Q: A tyrosine sits in a loop of the target, between a helix and a strand. What protein is this, and what is the binder?

A: The target is a DNA polymerase beta domain protein region from Methanoplanus limicola, and the binder is a nanobody. Every structure and every gain, loss or tie here is a computational estimate, not a measurement.

Q: The target sequence is: MLNTAKKFSELIRLKFRDKIKDIIVFGSVARHEETEMSDIDILVITKISDFRLKHSIISEAFDMSIESGHYISVKVLDETEYQKKKYLSFFRNISADGIAV

The starting nanobody is: EVQLVESGGGLVQAGGSLRLFCAASGFTVSNYDLAWLRQAPGKRREWVALIQSDGSTYYADSVKDRFTISRDNAKNTVSLQMNSLKPEDTAIYFCARLGTGRLYLWGQGTQVTVSS

Co-folded model of the target and the binder:
């Protein structure tokens, strides 16, 4: 599952290039606790606030989910949204335990 | 025991509207990400719309601004409002629960046919 997340990151960075700030795997995959029933949890931080970019990233995640047989659950935030939310326990846990890819 | 039953499909003229329904049993729809997918004969299955457990919605480019996914937590249903229908929207439409257990858990689908 981590390899699938890395392939997703490669695709997203290739397709959207300089619009992507960070791609972070979190949850059970990042903690190496995943089972075959686990989702692949990913946070994508974009440099720009663009709903079409957000929807395109979700579309790519869905297409790759079909190919891999595992649901790639993506949350997409621009930098402004991330800065407002980074102190919430959910995002602090991602910063602590997440794997940049 | 976990089931999804799609309904509301039919034959409609291009430019028309149709509303699909997905009744869920064995789980609470607000606890999961749910999607509408579609598959036309001889084509690969493609996603159409997604509603995440937090209420966020997303659409494929081909249906954006024409389709609306929504959920009714009291009835434990998800629906897809389809407006400005085109012949290329002709497909079997599936409701799917995402995550936990399997990538997709879906029903038998409902046929939508758009005539020109």

Where does the nanobody sit?

A: Its CDR1 meets that tyrosine, Tyr71. CDR2 and the framework lie along the target's helix around Phe62, CDR2 also reaches the strand at Val74, and CDR3 touches the loop at Met37. Numbering is sequential along each chain, with no antibody scheme. Swapped residues are the binder's and their contact partners the target's. Each mutant is compared with the parent sequence, the best so far.

Q: What does T100L/Y104P do in CDR3?

A: Thr100's backbone hydrogen-bonds to Asp39, while Tyr104 has no steady contact. The pair is predicted to be strongly beneficial and becomes the parent sequence. Leu100 packs on Met37, plausibly a good hydrophobic match, and Pro104 has no steady partner. Elsewhere some contacts go, but binder Asp33 and Gln52 gain hydrogen bonds to target Ser73 and Lys75. Neither swap can take sole credit.

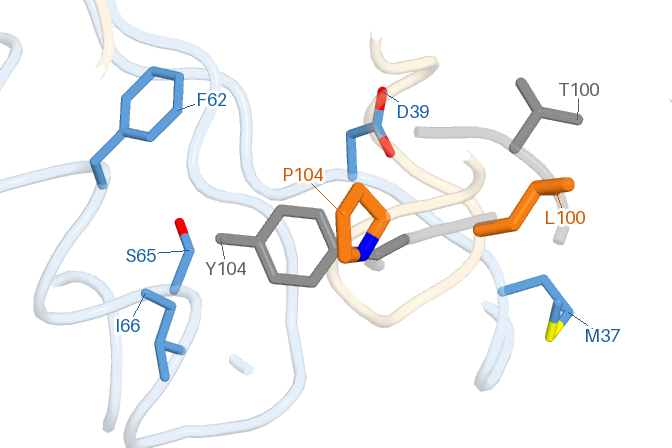
T100L/Y104P near target Met37, Asp39 and Phe62, with old side chains gray, new ones orange and target residues blue. Each close-up shows one of several predicted models, with close polar atoms joined by dashes; only those that persist from model to model count as bonds in the text.

Q: And L50H/Q52V in CDR2?

A: Leu50 grazes Ile58, Phe62 and Tyr71; Gln52 hydrogen-bonds to Lys75 and the Val74 backbone. This mutant ranks far lower, with no reliable placement. Valine's side chain cannot make those bonds, and histidine may suit the greasy patch poorly.

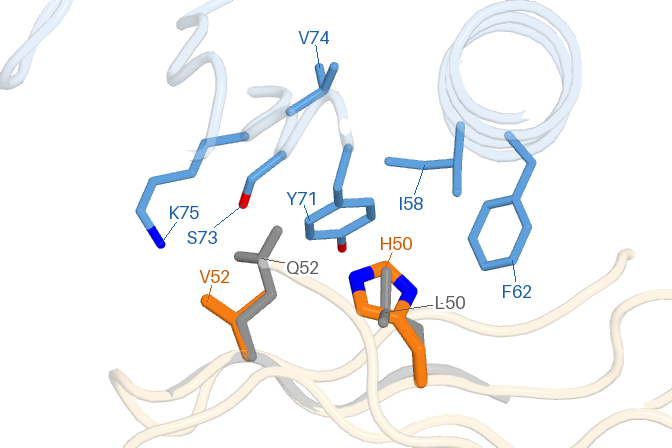
L50H/Q52V laid onto the earlier pose, near target Phe62, Val74 and Lys75.

Q: How about L50I/R102G?

A: Leu50 has those same light contacts, and Arg102 in CDR3 brushes Gly69. The pair is expected to help and is carried forward. Ile50 grazes only Ile58, while Gly102 lies lightly against Ser65, Ile66 and residues 69 to 71. Shedding a long side chain may let CDR3 settle closer.

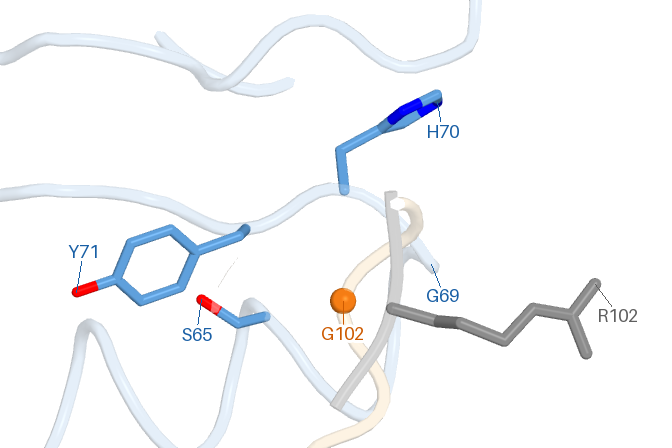
R102G beside target Ser65, Gly69, His70 and Tyr71.

Q: What of Y58R/G102R?

A: Tyr58 in CDR2 packs on Lys54, Ile58 and Lys75 and hydrogen-bonds to the Val76 backbone; Gly102 skims the Tyr71 loop. The change is predicted to be strongly deleterious, and the docking becomes uncertain. Arginine at 58 removes the ring and probably puts positive charge between two target lysines.

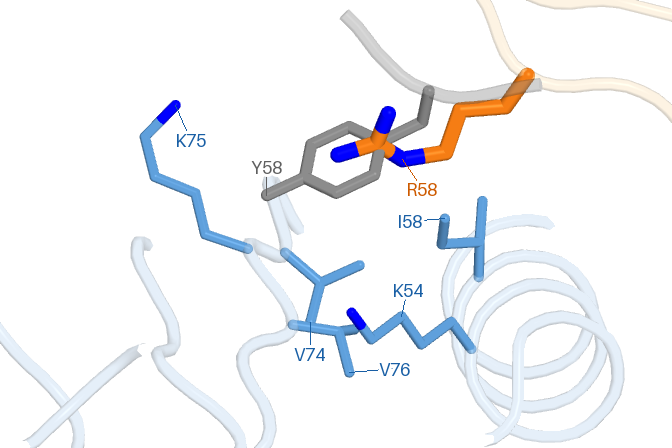
Y58R among target Lys54, Ile58, Lys75 and Val76.

Q: What happens with Q52Y/L100M?

A: Gln52 bonds to Val74 and Lys75, and Leu100 rests on Met37. The mutant is expected to hurt badly. Tyr52 keeps the Val74 bond and packs there but loses Lys75, a possible cause. Met100 still meets Met37, while binder Leu98 leaves target Phe62.

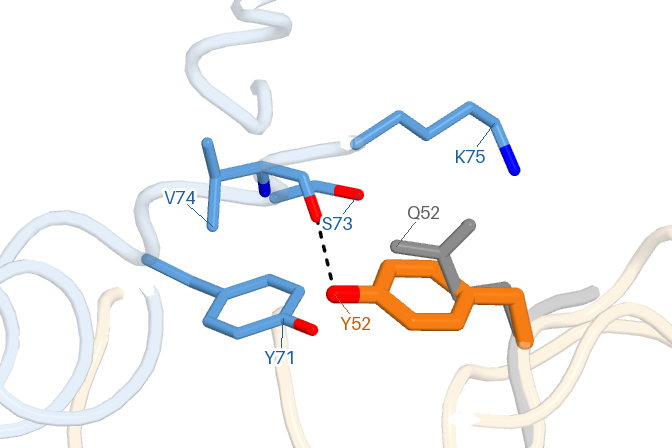
Q52Y beside target Val74 and Lys75.

Q: And Q52R/Y58L?

A: Both old residues hydrogen-bond to the strand's backbone, and Tyr58 also packs on the helix. This ranks much lower, without a dependable pose. Leucine lacks the hydroxyl, and arginine may repel target Lys75.

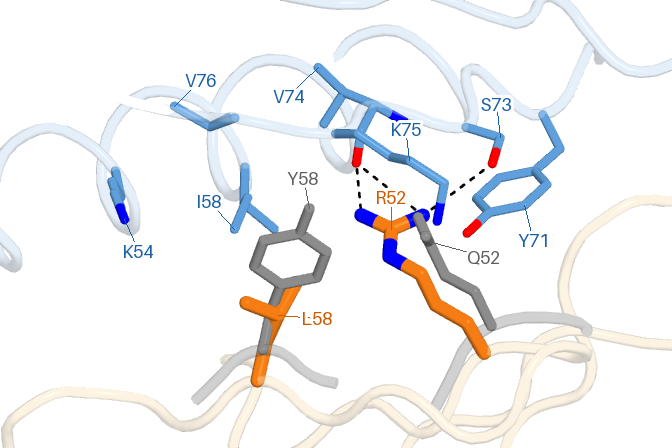
Q52R/Y58L near target Ile58, Val74, Lys75 and Val76.

Q: What does S56T/L103K do?

A: Ser56 in CDR2 only brushes Lys75, as Leu103 in CDR3 does Ile66. The pair is predicted to be beneficial and becomes the parent sequence. Thr56 hydrogen-bonds to Lys75, perhaps because branching steadies its hydroxyl. Lys103 has no steady contact, and binder Gly101 gains a backbone-to-backbone bond with target Tyr71.

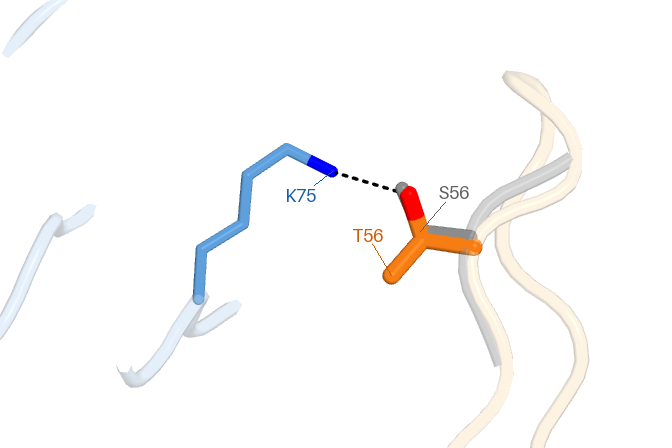
S56T next to target Lys75.

Q: How does L34M/S53T fare?

A: Neither Leu34 in CDR1 nor Ser53 in CDR2 has a steady contact. The result is predicted to be neutral, so the parent sequence stays. The replacements make none either, which probably explains it.

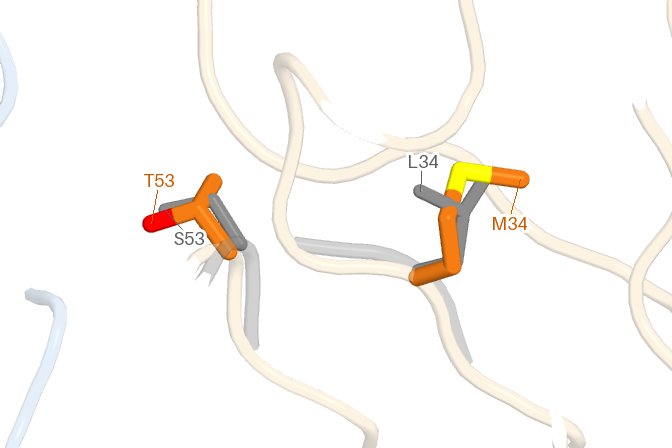
L34M/S53T, with no target residue close enough to draw.

Q: What about Y59F/P104F?

A: Tyr59 in CDR2 grazes Phe51, and Pro104 grazes Phe62. The mutant ranks about level and is not kept. Phe59 brushes His55, and Phe104 packs on Phe62 and Tyr71. That gain may be offset as binder Gly101 and Gly102 lose backbone bonds to target Tyr71 and Gly69.

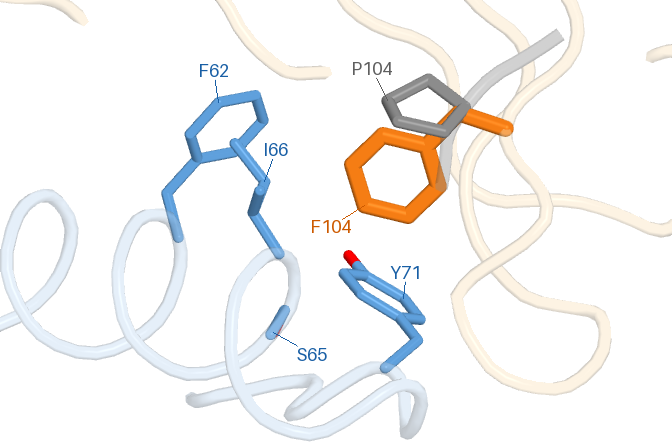
P104F near target Phe62, Ile66 and Tyr71.

Q: And L98V/G99S in CDR3?

A: Leu98 packs on Tyr71, and Gly99 skims Asp39 and Tyr71. The pair is expected to hurt severely. Both new residues pack on Tyr71, and Val98 adds Phe62, but binder Gly101 loses its backbone bond. Contacts alone hardly explain so large a drop; the loop may need glycine's flexibility.

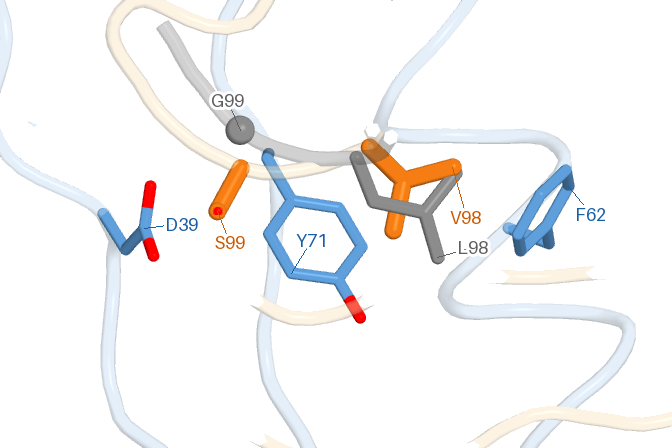
L98V/G99S near target Asp39, Phe62 and Tyr71.

Q: What comes of D54I/G99E?

A: Asp54 in CDR2 forms a salt bridge with Lys75, and Gly99 lies near Asp39 and Tyr71. This is predicted to be highly deleterious, with no trustworthy pose. Isoleucine cannot make the bridge, and glutamate may crowd the loop or repel target Asp39.

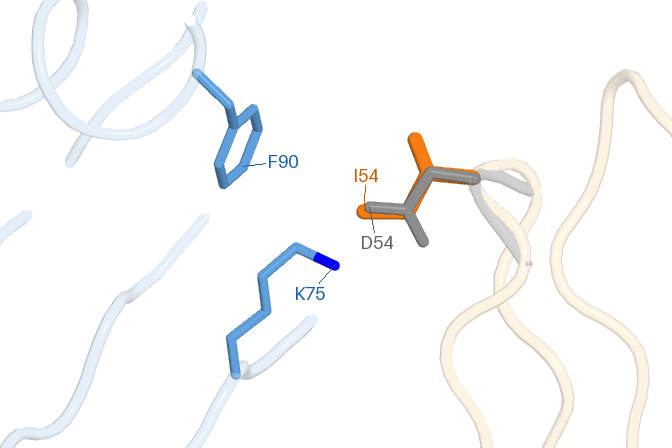
D54I laid onto the earlier pose, near target Lys75 and Phe90.

Q: Does I50L/L100T matter?

A: Ile50 grazes Ile58, and Leu100 packs on Met37. Restoring both starting residues ranks lower. Leu50 again brushes Phe62 and Tyr71 as well, and Thr100 still meets Met37, but binder Gly101 loses its Tyr71 bond. A small shift in CDR3 may be responsible.

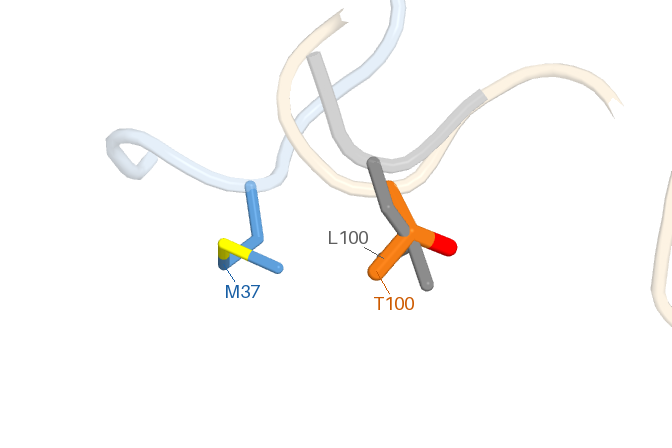
L100T beside target Met37.

Q: And L100N/P104W?

A: Leu100 sits on Met37, and Pro104 just reaches Phe62. The pair is expected to make little difference and is not adopted. Asn100 keeps Met37, and Trp104 packs on Phe62, Ser65, Ile66 and Tyr71. Binder Gly101 trades its backbone bond from Tyr71 to Met37. Gains and losses may cancel, and leucine at 100 appears dispensable here.

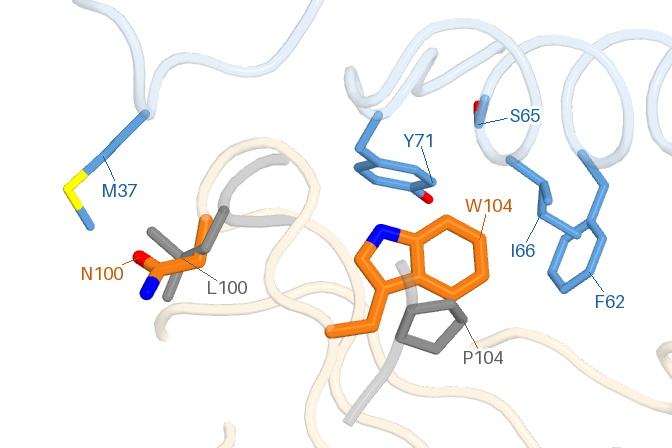
L100N/P104W near target Met37, Phe62, Ile66 and Tyr71.

Q: How about Q52Y/L100T?

A: Gln52 links Val74 and Lys75, while Leu100 contacts Met37. The mutant ranks far lower. Thr100 keeps its partner, and Tyr52 packs on Ser73 and Val74 with the backbone bond intact. However, binder positions 52 and 56 both lose their Lys75 bonds, suggesting the ring disturbs that polar cluster.

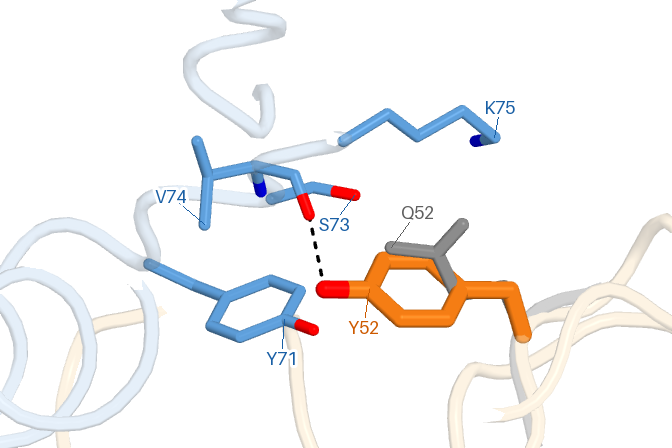
Q52Y against target Ser73, Val74 and Lys75.

Q: What does Q52D/T56S do?

A: Both old residues hydrogen-bond to Lys75, and Gln52 also to Val74. It is predicted to be strongly deleterious. Asp52 makes a salt bridge with Lys75 but loses Val74, probably being too short to span both, and Ser56 merely brushes the lysine.

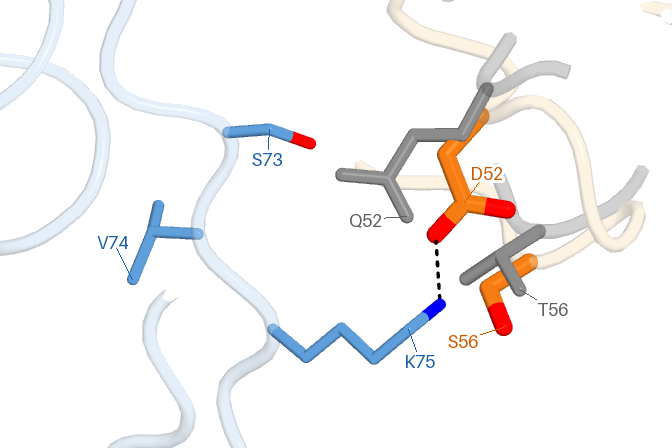
Q52D/T56S near target Ser73, Val74 and Lys75.

Q: And L98I/G99E?

A: Leu98 rests on Tyr71, with Gly99 lightly touching it and Asp39. This is expected to hurt greatly, and no clear pose emerges. Every mutant replacing Gly99 fares poorly, hinting at little room there, though each carries a second swap.

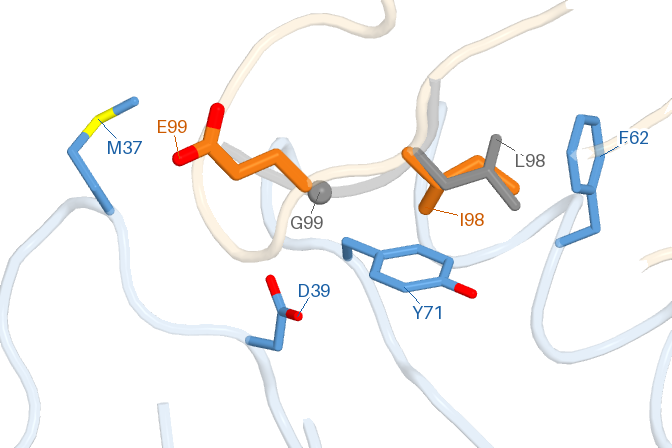
L98I/G99E laid onto the earlier pose, near target Asp39, Phe62 and Tyr71.

Q: What about Q52Y/T56D?

A: Gln52 and Thr56 share Lys75, with Gln52 also bonding to Val74. The pair ranks much lower. Asp56 forms a salt bridge with Lys75, but Tyr52 again holds only Val74, and binder Tyr58 slips off target Lys54. Added charge apparently cannot make up for the glutamine.

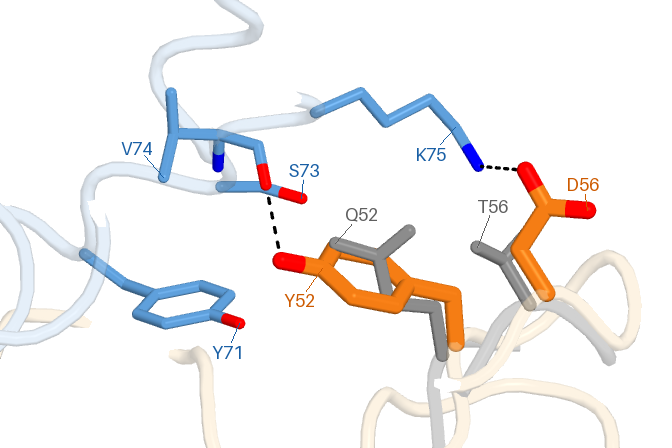
Q52Y/T56D beside target Val74 and Lys75.

Q: And Y58R/L98Q?

A: Tyr58 packs on Lys54 and Ile58 and bonds to the Val76 backbone; Leu98 packs on Tyr71. The mutant is predicted to be severely deleterious, and the nanobody docks differently. Arg58 forms salt bridges with Asp63 and Glu67, while Gln98 packs on Ile58, Ser59 and Phe62 and hydrogen-bonds to Ser59. Losing two hydrophobic supports probably undoes the earlier fit.

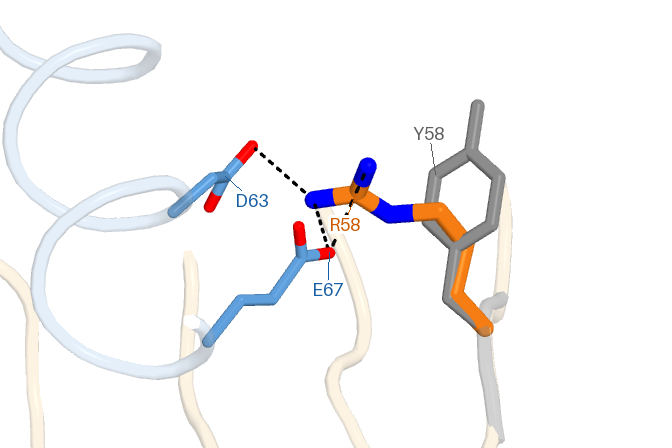
Y58R near target Asp63 and Glu67, with the old binder laid onto the new pose.

Q: Which design comes out best?

A: The one carrying L50I/S56T/T100L/R102G/L103K/Y104P, which ranks far higher than the start and has a confidently predicted interface: EVQLVESGGGLVQAGGSLRLFCAASGFTVSNYDLAWLRQAPGKRREWVAIIQSDGTTYYADSVKDRFTISRDNAKNTVSLQMNSLKPEDTAIYFCARLGLGGKPLWGQGTQVTVSS

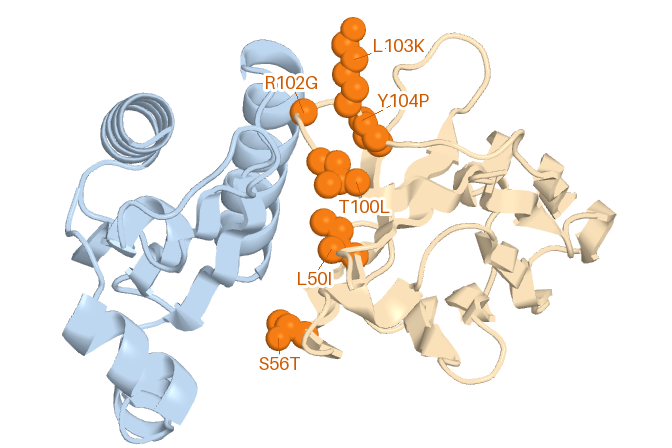
The final complex, with the target pale blue, the binder pale orange and side chains that differ from the start as orange spheres.

Q: What does this target want from a binder?

A: The predictions favor a polar cluster around target Lys75: Gln52, which also reaches the Val74 backbone, acidic Asp54 and the hydroxyl of Thr56. Binder Tyr58 supplies a ring for the helix and a hydrogen bond to Val76. Along that helix, binder Trp47 covers His55 and Ile58, Leu37 meets Phe62, and Arg44 pairs with Asp63.

Target Tyr71 takes a hydrogen bond from binder Asp33 and packing from Leu98. Binder glycines 99, 101 and 102 seem to let CDR3 lie close, the last two bonding backbone to backbone, while Leu100 covers target Met37.

The predictions argue against replacing binder Gln52, Asp54, Tyr58, Leu98 or Gly99, and against arginine near the target's lysines. Aromatic rings at binder position 104 add contacts without a net predicted gain. Because every swap comes in a pair, these single-position preferences remain inferences.